The target is a PIN domain-containing protein from Pseudomonadota.

Target sequence: MQNYPNIKLLLDTHVFLWLMNGENELSIKAKEILEQSLIDGSVAISAISLWEISMLHARERILLNQPCLTWIKRSLEAPGITLYPLTPEVTVESTSLPGGFHGDPADRIIVATARVLGIPLITRDQKILDYGKDNYLHCIKA

Starting binder sequence: MDIFAKLFDFLEFPVDIGLSRLNFELLRRVFIRRTEKKIEEEAEEGGDEEEKKELKKELKKADKLLDFFFVFYEFFLERRRRRQ

Modelled complex:
Amino acid sequence: MQNYPNIKLLLDTHVFLWLMNGENELSIKAKEILEQSLIDGSVAISAISLWEISMLHARERILLNQPCLTWIKRSLEAPGITLYPLTPEVTVESTSLPGGFHGDPADRIIVATARVLGIPLITRDQKILDYGKDNYLHCIKA
Amino acid sequence: MDIFAKLFDFLEFPVDIGLSRLNFELLRRVFIRRTEKKIEEEAEEGGDEEEKKELKKELKKADKLLDFFFVFYEFFLERRRRRQ
Repeated sequence: MQNYPNIKLLLDTHVFLWLMNGENELSIKAKEILEQSLIDGSVAISAISLWEISMLHARERILLNQPCLTWIKRSLEAPGITLYPLTPEVTVESTSLPGGFHGDPADRIIVATARVLGIPLITRDQKILDYGKDNYLHCIKA
Repeated sequence: MDIFAKLFDFLEFPVDIGLSRLNFELLRRVFIRRTEKKIEEEAEEGGDEEEKKELKKELKKADKLLDFFFVFYEFFLERRRRRQ
């Protein structure tokens, strides 16, 4: 067991970007859940989300106010955030998700991470929210 | 525990990444509450009740400094945007 016993909330990539850049305001309920989980030190972001941010930046789909590597390193210093690795368990789960999830590889890894850890995923992605309605994971609508 | 060292570490974060003003207040509250929890935890583990009171006083001072930082930070960010 990789010892992350306090993790209780996983952020989708765009929620992490909102937290750092503030571009797409979350619902009031989502903000309250996020704030309390940050206070508890129980929030994680998947390592694959860093790759997504780098790809978005490389493809000019987001603007960062400093070099991408520096931005990523600094954003991970936010209080209450833990970086969760791509473990063997998550890797295998991501390729065998039940119910026919049709997300891209990064979405599959984020969903698999939430499933392996047994924690809610906060997201605005409708494909993931629909998957949650089928009870394959607990989603919190951002 | 050094409250002002923690404060300075926290203040570098929003400046370094250009944190939005909406999210500064959220992360400020997180910082304050997490620091309070650490003060309580250290007192529970055989800490001095007088030291606990002094650290809480220092944290209140640090929180007031964050009020001034937030006003100052917002003022400069608005000026930069209008010039752009």

All structures and outcomes described here were computed, and none was measured.

The first step, Arg33His + Arg34Asp, ranked far worse than the starting design, and no reliable binding pose was found. Both arginines, on the binder's second helix, had rested against target Ile39. Arg34 had also touched target Pro79 and Gly80 and donated hydrogen bonds to the backbone of Leu38 and Ile39. A short, acidic aspartate cannot donate those bonds, which may explain the loss, though the histidine could have contributed.

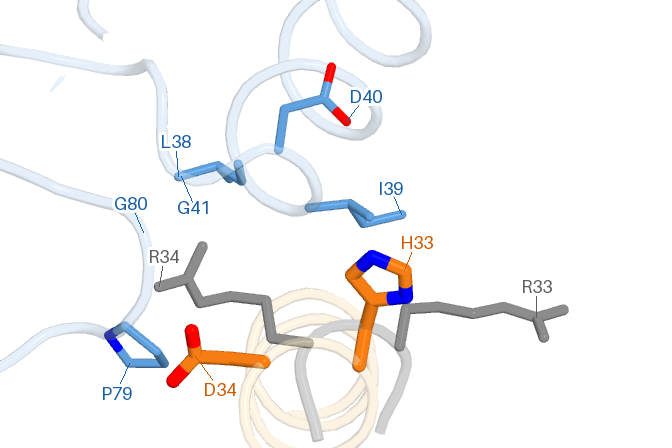
Arg34Asp and Arg33His near target Leu38, Ile39 and Pro79, with old side chains gray, new ones orange and target residues blue. Each close-up shows one of several predicted models, with close polar atoms joined by dashes; only those that persist from model to model count as bonds in the text.

With Asp16Lys + Asn23Ser + Leu26Val, predicted affinity fell sharply and the binder's placement became uncertain. Asp16, on its first helix, had formed a salt bridge with target Arg74. On the second helix, Asn23 had hydrogen-bonded to the backbone of target Trp18 and Leu19, and Leu26 had leaned on target Glu35. Lysine reversed the charge facing Arg74 and the other side chains became shorter, so any of the three might have been responsible.

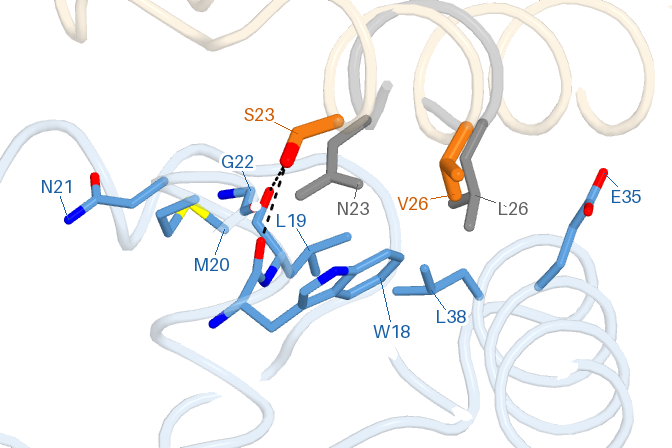
Asn23Ser and Leu26Val near target Trp18, Leu19 and Glu35.

Arg34Lys + Lys37Ala scored far below the starting design, with no dependable pose. Alanine removed the salt bridge between binder Lys37 and target Asp40. Lysine preserved the charge at 34, but lacks the broad guanidinium group with which arginine can engage neighboring backbone carbonyls together. Positive charge there was not enough to sustain this variant.

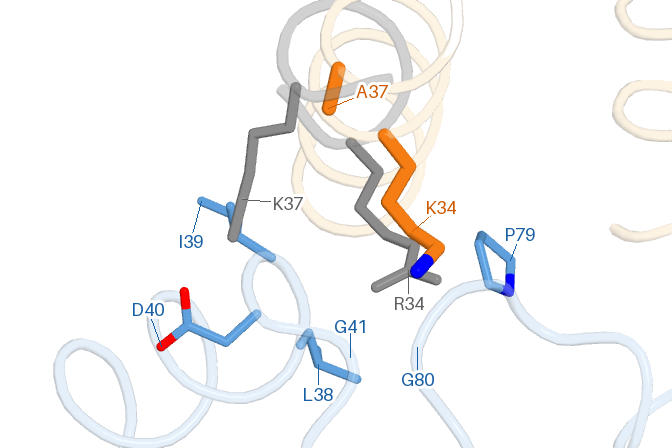
Arg34Lys and Lys37Ala near target Leu38, Ile39 and Asp40.

Gly18Gln + Arg33Tyr was expected to be a much weaker binder and could not be docked convincingly. Gly18, in the loop between the binder's first two helices, had only grazed target Asn65, while Arg33 had lain against target Ile39. These modest contacts did not explain so large a loss. The loop may need a backbone shape that glycine adopts most easily.

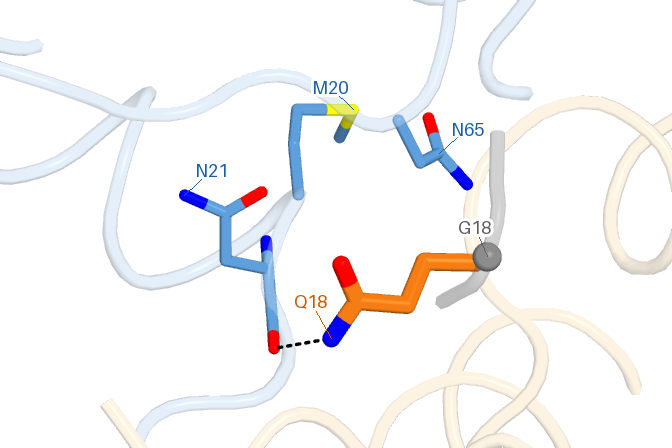
Gly18Gln near target Met20, Asn21 and Asn65.

The next step, Ile17Gly + Gly18Glu + Leu19Phe, came out far behind in the prediction, without a settled pose. Binder Ile17 had nestled against target Met20, Trp71 and Arg74, and binder Leu19 had also covered Met20. Glycine at 17 stripped a side chain from this largely hydrophobic patch, a plausible cost, although the loop also lost its glycine and gained a bulky ring.

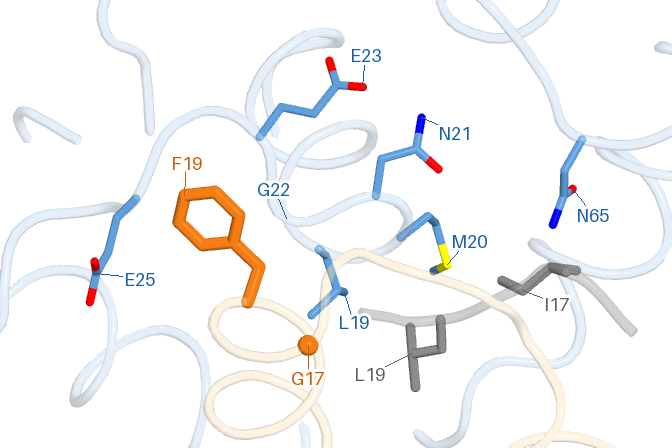
Ile17Gly and Leu19Phe laid onto the earlier design's pose, near target Met20, Asn21 and Asn65.

Asp16Thr + Arg29Ile + Lys37Met also ranked far worse, leaving the binder's position unresolved. The original residues had formed salt bridges with target Arg74, Glu35 and Asp40, respectively, and all the replacements were uncharged. Charge pairing probably helped to hold the binder, but this step could not show which pair mattered most.

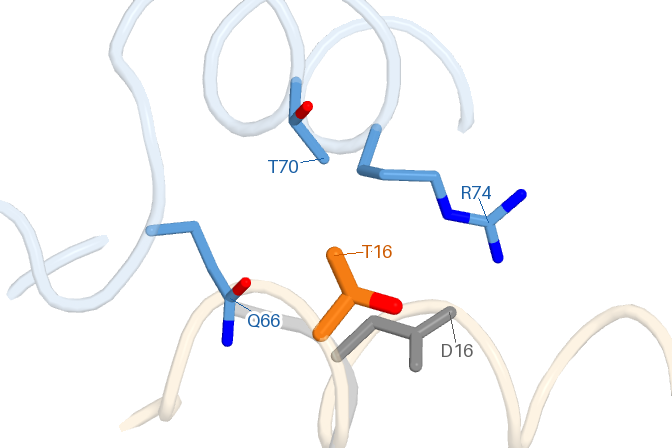
Asp16Thr near target Gln66, Thr70 and Arg74.

Gly18Ser + Leu22Phe scored below the starting design. Ser18 touched target Asn21, where glycine had brushed Asn65. At the start of the binder's second helix, Leu22 had hardly reached target Glu25, whereas Phe22 spread over target Gly22, Glu23, Asn24 and Lys31. Binder Ser20 and Asn23 also gained contact with Gly22. The extra contact brought no benefit, perhaps because the aromatic ring lay on a polar surface or because the loop had lost its glycine.

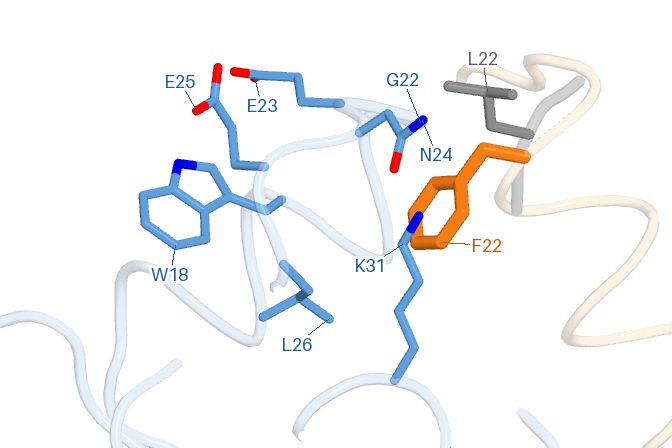
Leu22Phe near target Gly22, Glu23, Asn24 and Lys31.

Predicted affinity dropped steeply with Leu26Ile + Arg29Gln + Val30Pro, and no trustworthy pose emerged. Binder Leu26 and Arg29 had met target Glu35, the arginine through a salt bridge, and Val30 had sat among target Leu38, Ile39 and Pro79. Proline interrupts a helix's backbone hydrogen bonding, so it may have distorted the second helix just as glutamine removed the charge pair.

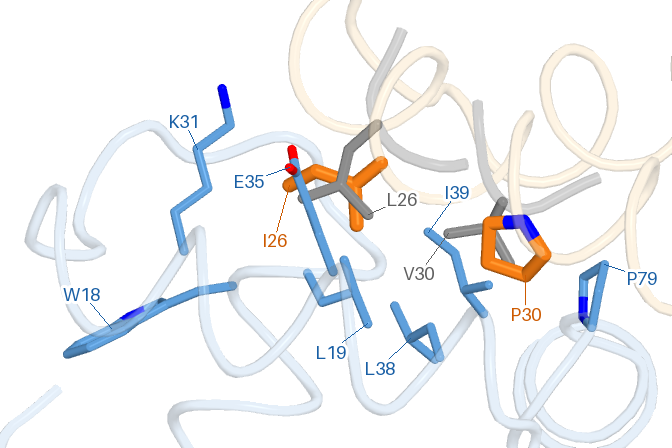
Val30Pro and Leu26Ile near target Glu35, Leu38, Ile39 and Pro79.

Ser20Pro + Asn23Gln ranked better than the starting design and became the best design so far. In the binder's loop, Ser20 had only skimmed target Met20, Asn21 and Gly22, whereas Pro20 settled against Asn21. Gln23 kept the hydrogen bond to the backbone of target Trp18 and gave up the one to Leu19, but lay against both residues. Binder Leu26 now reached Trp18 too. Proline may have stiffened the loop while the longer amide improved the fit around the tryptophan, though their effects could not be separated.

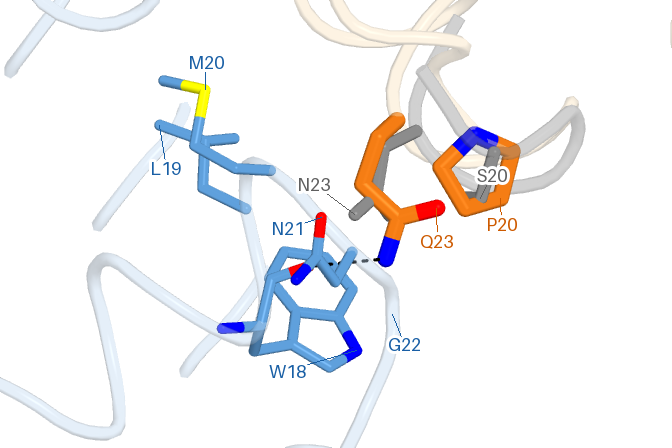
Asn23Gln and Ser20Pro near target Trp18, Leu19 and Asn21.

On that background, Ile17Met + Leu22Glu + Arg80His raised predicted affinity, and all three mutations were carried forward. Ile17 had by then been touching target Trp71, Arg74 and Ser75. The flexible Met17 kept these contacts and a backbone hydrogen bond with Asn65, and also reached Met20. Glu22 stayed against target Trp18, as leucine had, and added a salt bridge with Lys31, despite the like charge of target Glu25 nearby. On the binder's third helix, Arg80 had grazed Asn65, and His80 made no lasting contact. Elsewhere, binder Phe13 took over from Phe10 against target Pro79, and Phe13 and Asp16 lost their packing against Arg74. The fuller hydrophobic contact and the new charge pair were the likeliest sources of the gain.

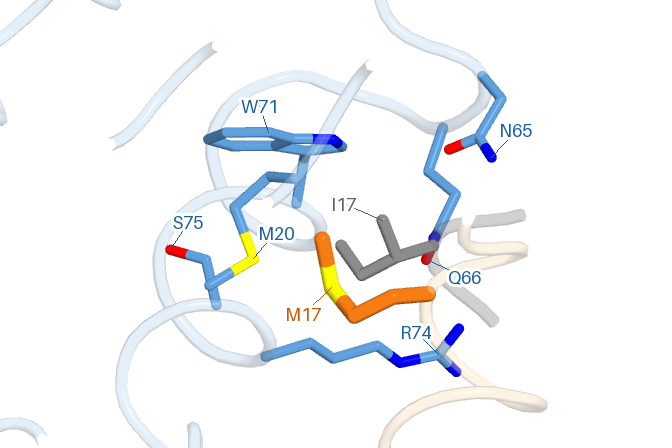
Ile17Met near target Met20, Trp71, Arg74 and Ser75.

Met17Ser + Leu19Val + Gln23Glu fell far behind the best design so far in the prediction, and its pose was unreliable. Serine and valine offered less hydrophobic surface to target Met20, which binder Met17 and Leu19 had both covered. Glutamate matched Gln23 in size but lacked the amide that could donate a hydrogen bond to the backbone of target Trp18. Either kind of loss could have unseated the binder.

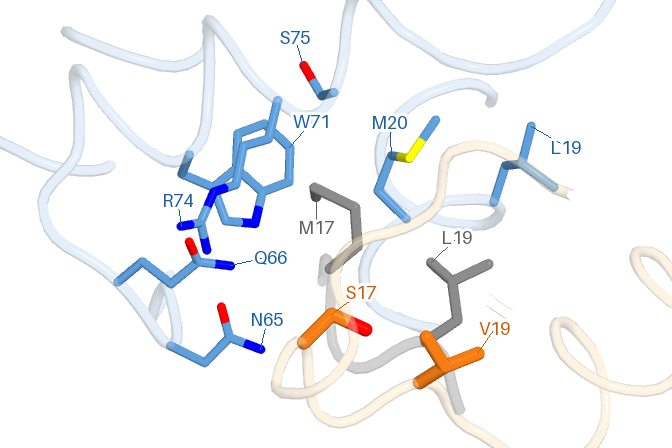
Met17Ser and Leu19Val laid onto the earlier design's pose, near target Met20, Trp71 and Arg74.

Leu19Met + Pro20Val + Val30Leu was expected to bind much more weakly, and no clear pose was obtained. The original residues had contacted target Met20, Asn21, and Leu38 and Ile39, respectively. All the replacements were nonpolar, so shape was the likelier problem. Leucine may have been too large at 30, or the loop may have depended on its leucine or proline.

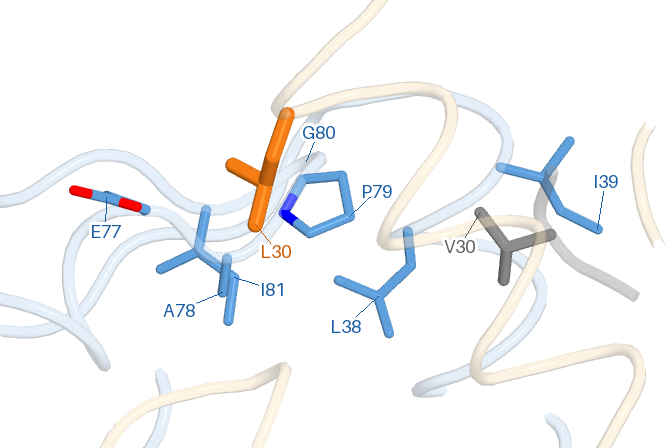
Val30Leu laid onto the earlier design's pose, near target Leu38, Ile39 and Pro79.

Leu19Ser + Leu26Phe + Arg34Lys scored far below the best design so far and yielded no credible pose. Serine withdrew hydrophobic cover from target Met20, and phenylalanine added bulk where Leu26 had met target Trp18 and Glu35. Lysine again replaced the arginine bonded to the backbone of target Leu38 and Ile39, which strengthened the suspicion that charge alone was insufficient there.

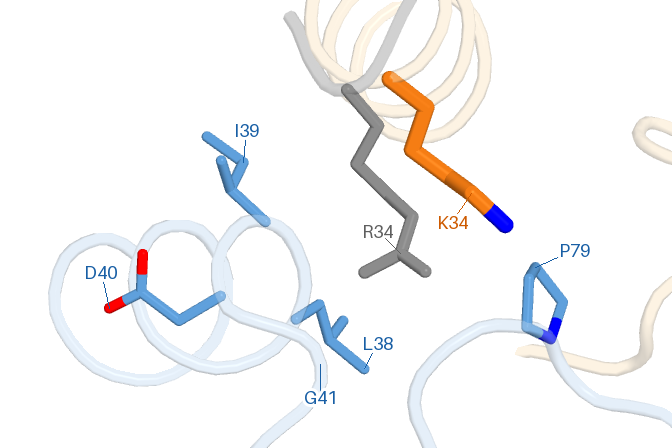
Arg34Lys laid onto the earlier design's pose, near target Leu38, Ile39 and Asp40.

Pro20Asn + Gln23Asn + Leu26Phe ranked worse than the best design so far. Asn20 made only glancing contact with target Asn21 and Gly22. Asn23 retained the hydrogen bond to the backbone of target Trp18 but lost glutamine's packing, and binder Glu22 also left Trp18. Phe26 extended leucine's contacts to target Leu19, Lys31, Leu34 and Leu38, so the ring could be accommodated and was probably not the sole cause of the previous loss. Its wider reach did not appear to offset the removal of Pro20 and Gln23.

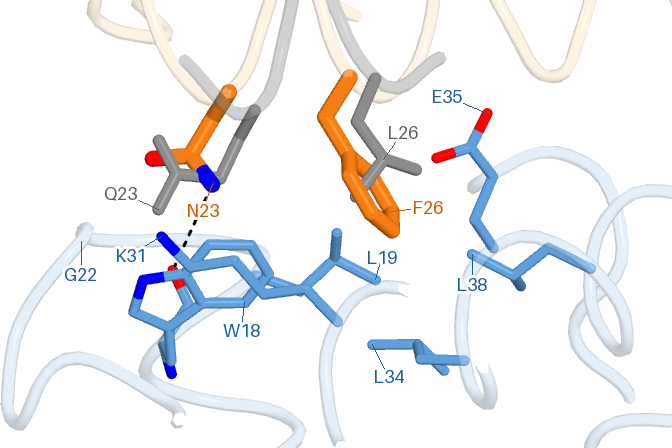
Leu26Phe and Gln23Asn near target Trp18, Leu19, Lys31 and Leu38.

With Pro20Phe + Arg34Ala, predicted affinity fell a long way and the binder found no definite placement. Alanine could not reproduce arginine's hydrogen bonds to the backbone of target Leu38 and Ile39. Phenylalanine meanwhile put a large ring where the compact proline had met target Asn21. The result fitted the earlier losses at 34, although the loop mutation shared the suspicion.

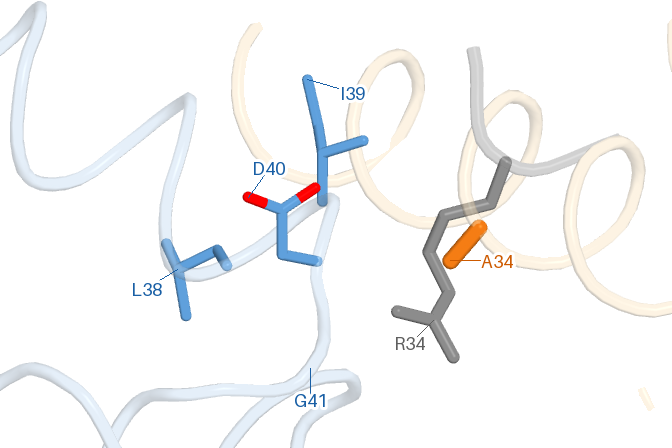
Arg34Ala near target Leu38, Ile39 and Asp40.

Gln23Asp + Arg29Leu + Lys37Gln came out far behind in the prediction, again lacking a reliable pose. Aspartate removed the donor facing the backbone of target Trp18, and the other mutations abolished the salt bridges with target Glu35 and Asp40. The binder also became more negative opposite these acidic residues, which may have compounded the loss.

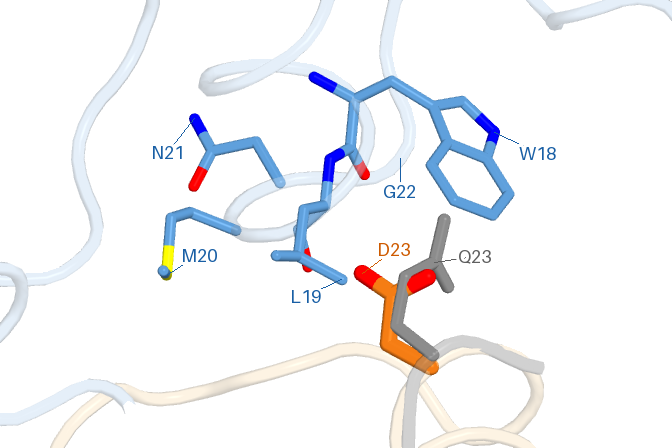
Gln23Asp laid onto the earlier design's pose, near target Trp18, Leu19 and Met20.

Leu19Asp + Arg33Lys + Arg34Ala was expected to be a far weaker binder, and its pose remained undetermined. Aspartate introduced a charge where leucine had covered target Met20, and alanine again removed the hydrogen bonds made by Arg34. Both looked more disruptive than lysine at 33, which kept a long, basic side chain where arginine had touched target Ile39.

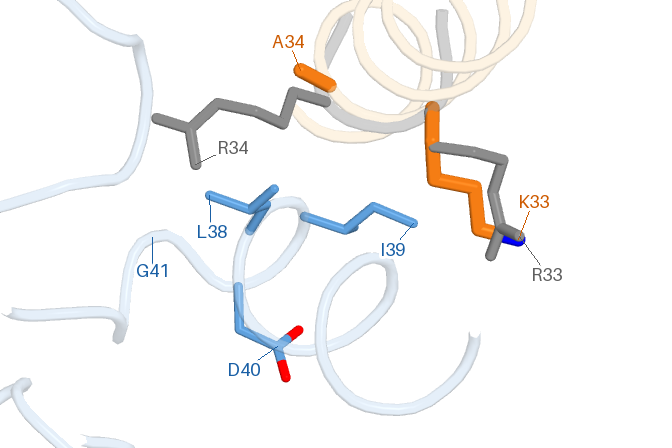
Arg34Ala and Arg33Lys laid onto the earlier design's pose, near target Leu38, Ile39 and Asp40.

Phe13Pro + Asp16Gln scored below the best design so far. On the binder's first helix, Phe13 had spanned target Met20, Ser75, Glu77, Ala78 and Pro79, whereas Pro13 touched only Glu77. Gln16 kept the backbone hydrogen bond with target Gln66 and added packing against Arg74. Binder Leu27 and Val30 picked up contact with Pro79, but Pro20 left target Asn21. Losing the ring's broad footprint probably outweighed the gains.

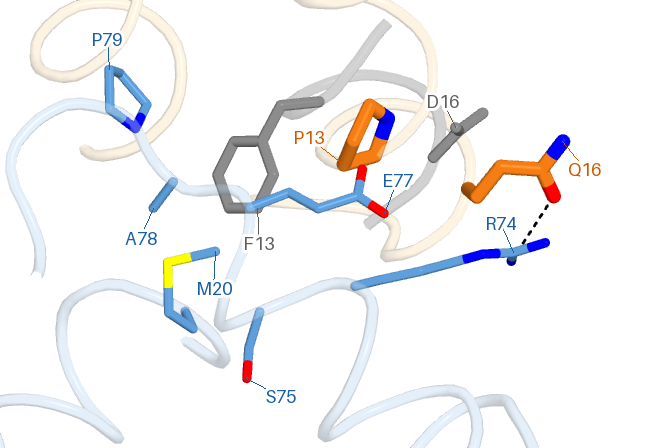
Phe13Pro and Asp16Gln near target Met20, Arg74, Glu77 and Pro79.

The best design overall carried Ile17Met + Ser20Pro + Leu22Glu + Asn23Gln + Arg80His. It ranked better than the starting design, and its interface was predicted with confidence.

Final binder sequence: MDIFAKLFDFLEFPVDMGLPREQFELLRRVFIRRTEKKIEEEAEEGGDEEEKKELKKELKKADKLLDFFFVFYEFFLERHRRRQ

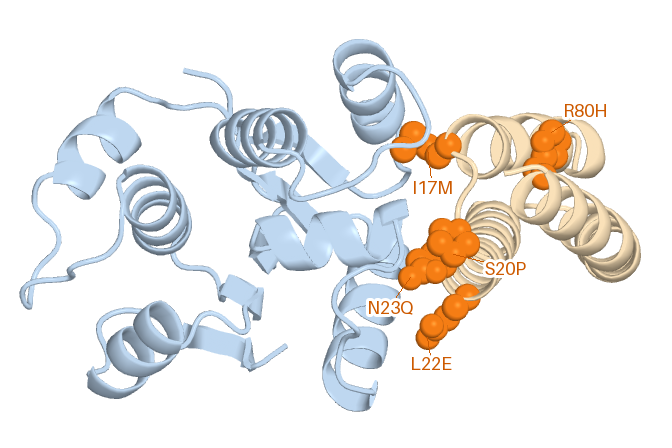
The whole final complex, with the target pale blue, the binder pale orange and the side chains that differ from the start as orange spheres.

Every step combined mutations, so the preferences at single positions remain inferences. Around target Met20, the predictions favored hydrophobic cover from binder Phe13, Met17 and Leu19, with the methionine also reaching Trp71. In the binder's loop they favored Gly18 and Pro20. Beside target Trp18 they favored a long, neutral hydrogen-bond donor at 23, leucine at 26, and a glutamate at 22 able to pair with target Lys31. Further along the second helix, they favored a compact valine at 30 and arginines at 33 and 34 against target Ile39, with Arg34 bonding to the target's backbone. Basic side chains at 29 and 37 complemented target Glu35 and Asp40.

The predictions disfavored every variant that replaced Leu19 or Arg34, even conservatively. They also argued against small side chains at 17, acids at 23, proline at 13 or 30, and stripping the second helix of its salt bridges. Variants with phenylalanine at 22 or 26 ranked worse even where the ring touched more of the target, so added contact alone was a poor guide to predicted affinity.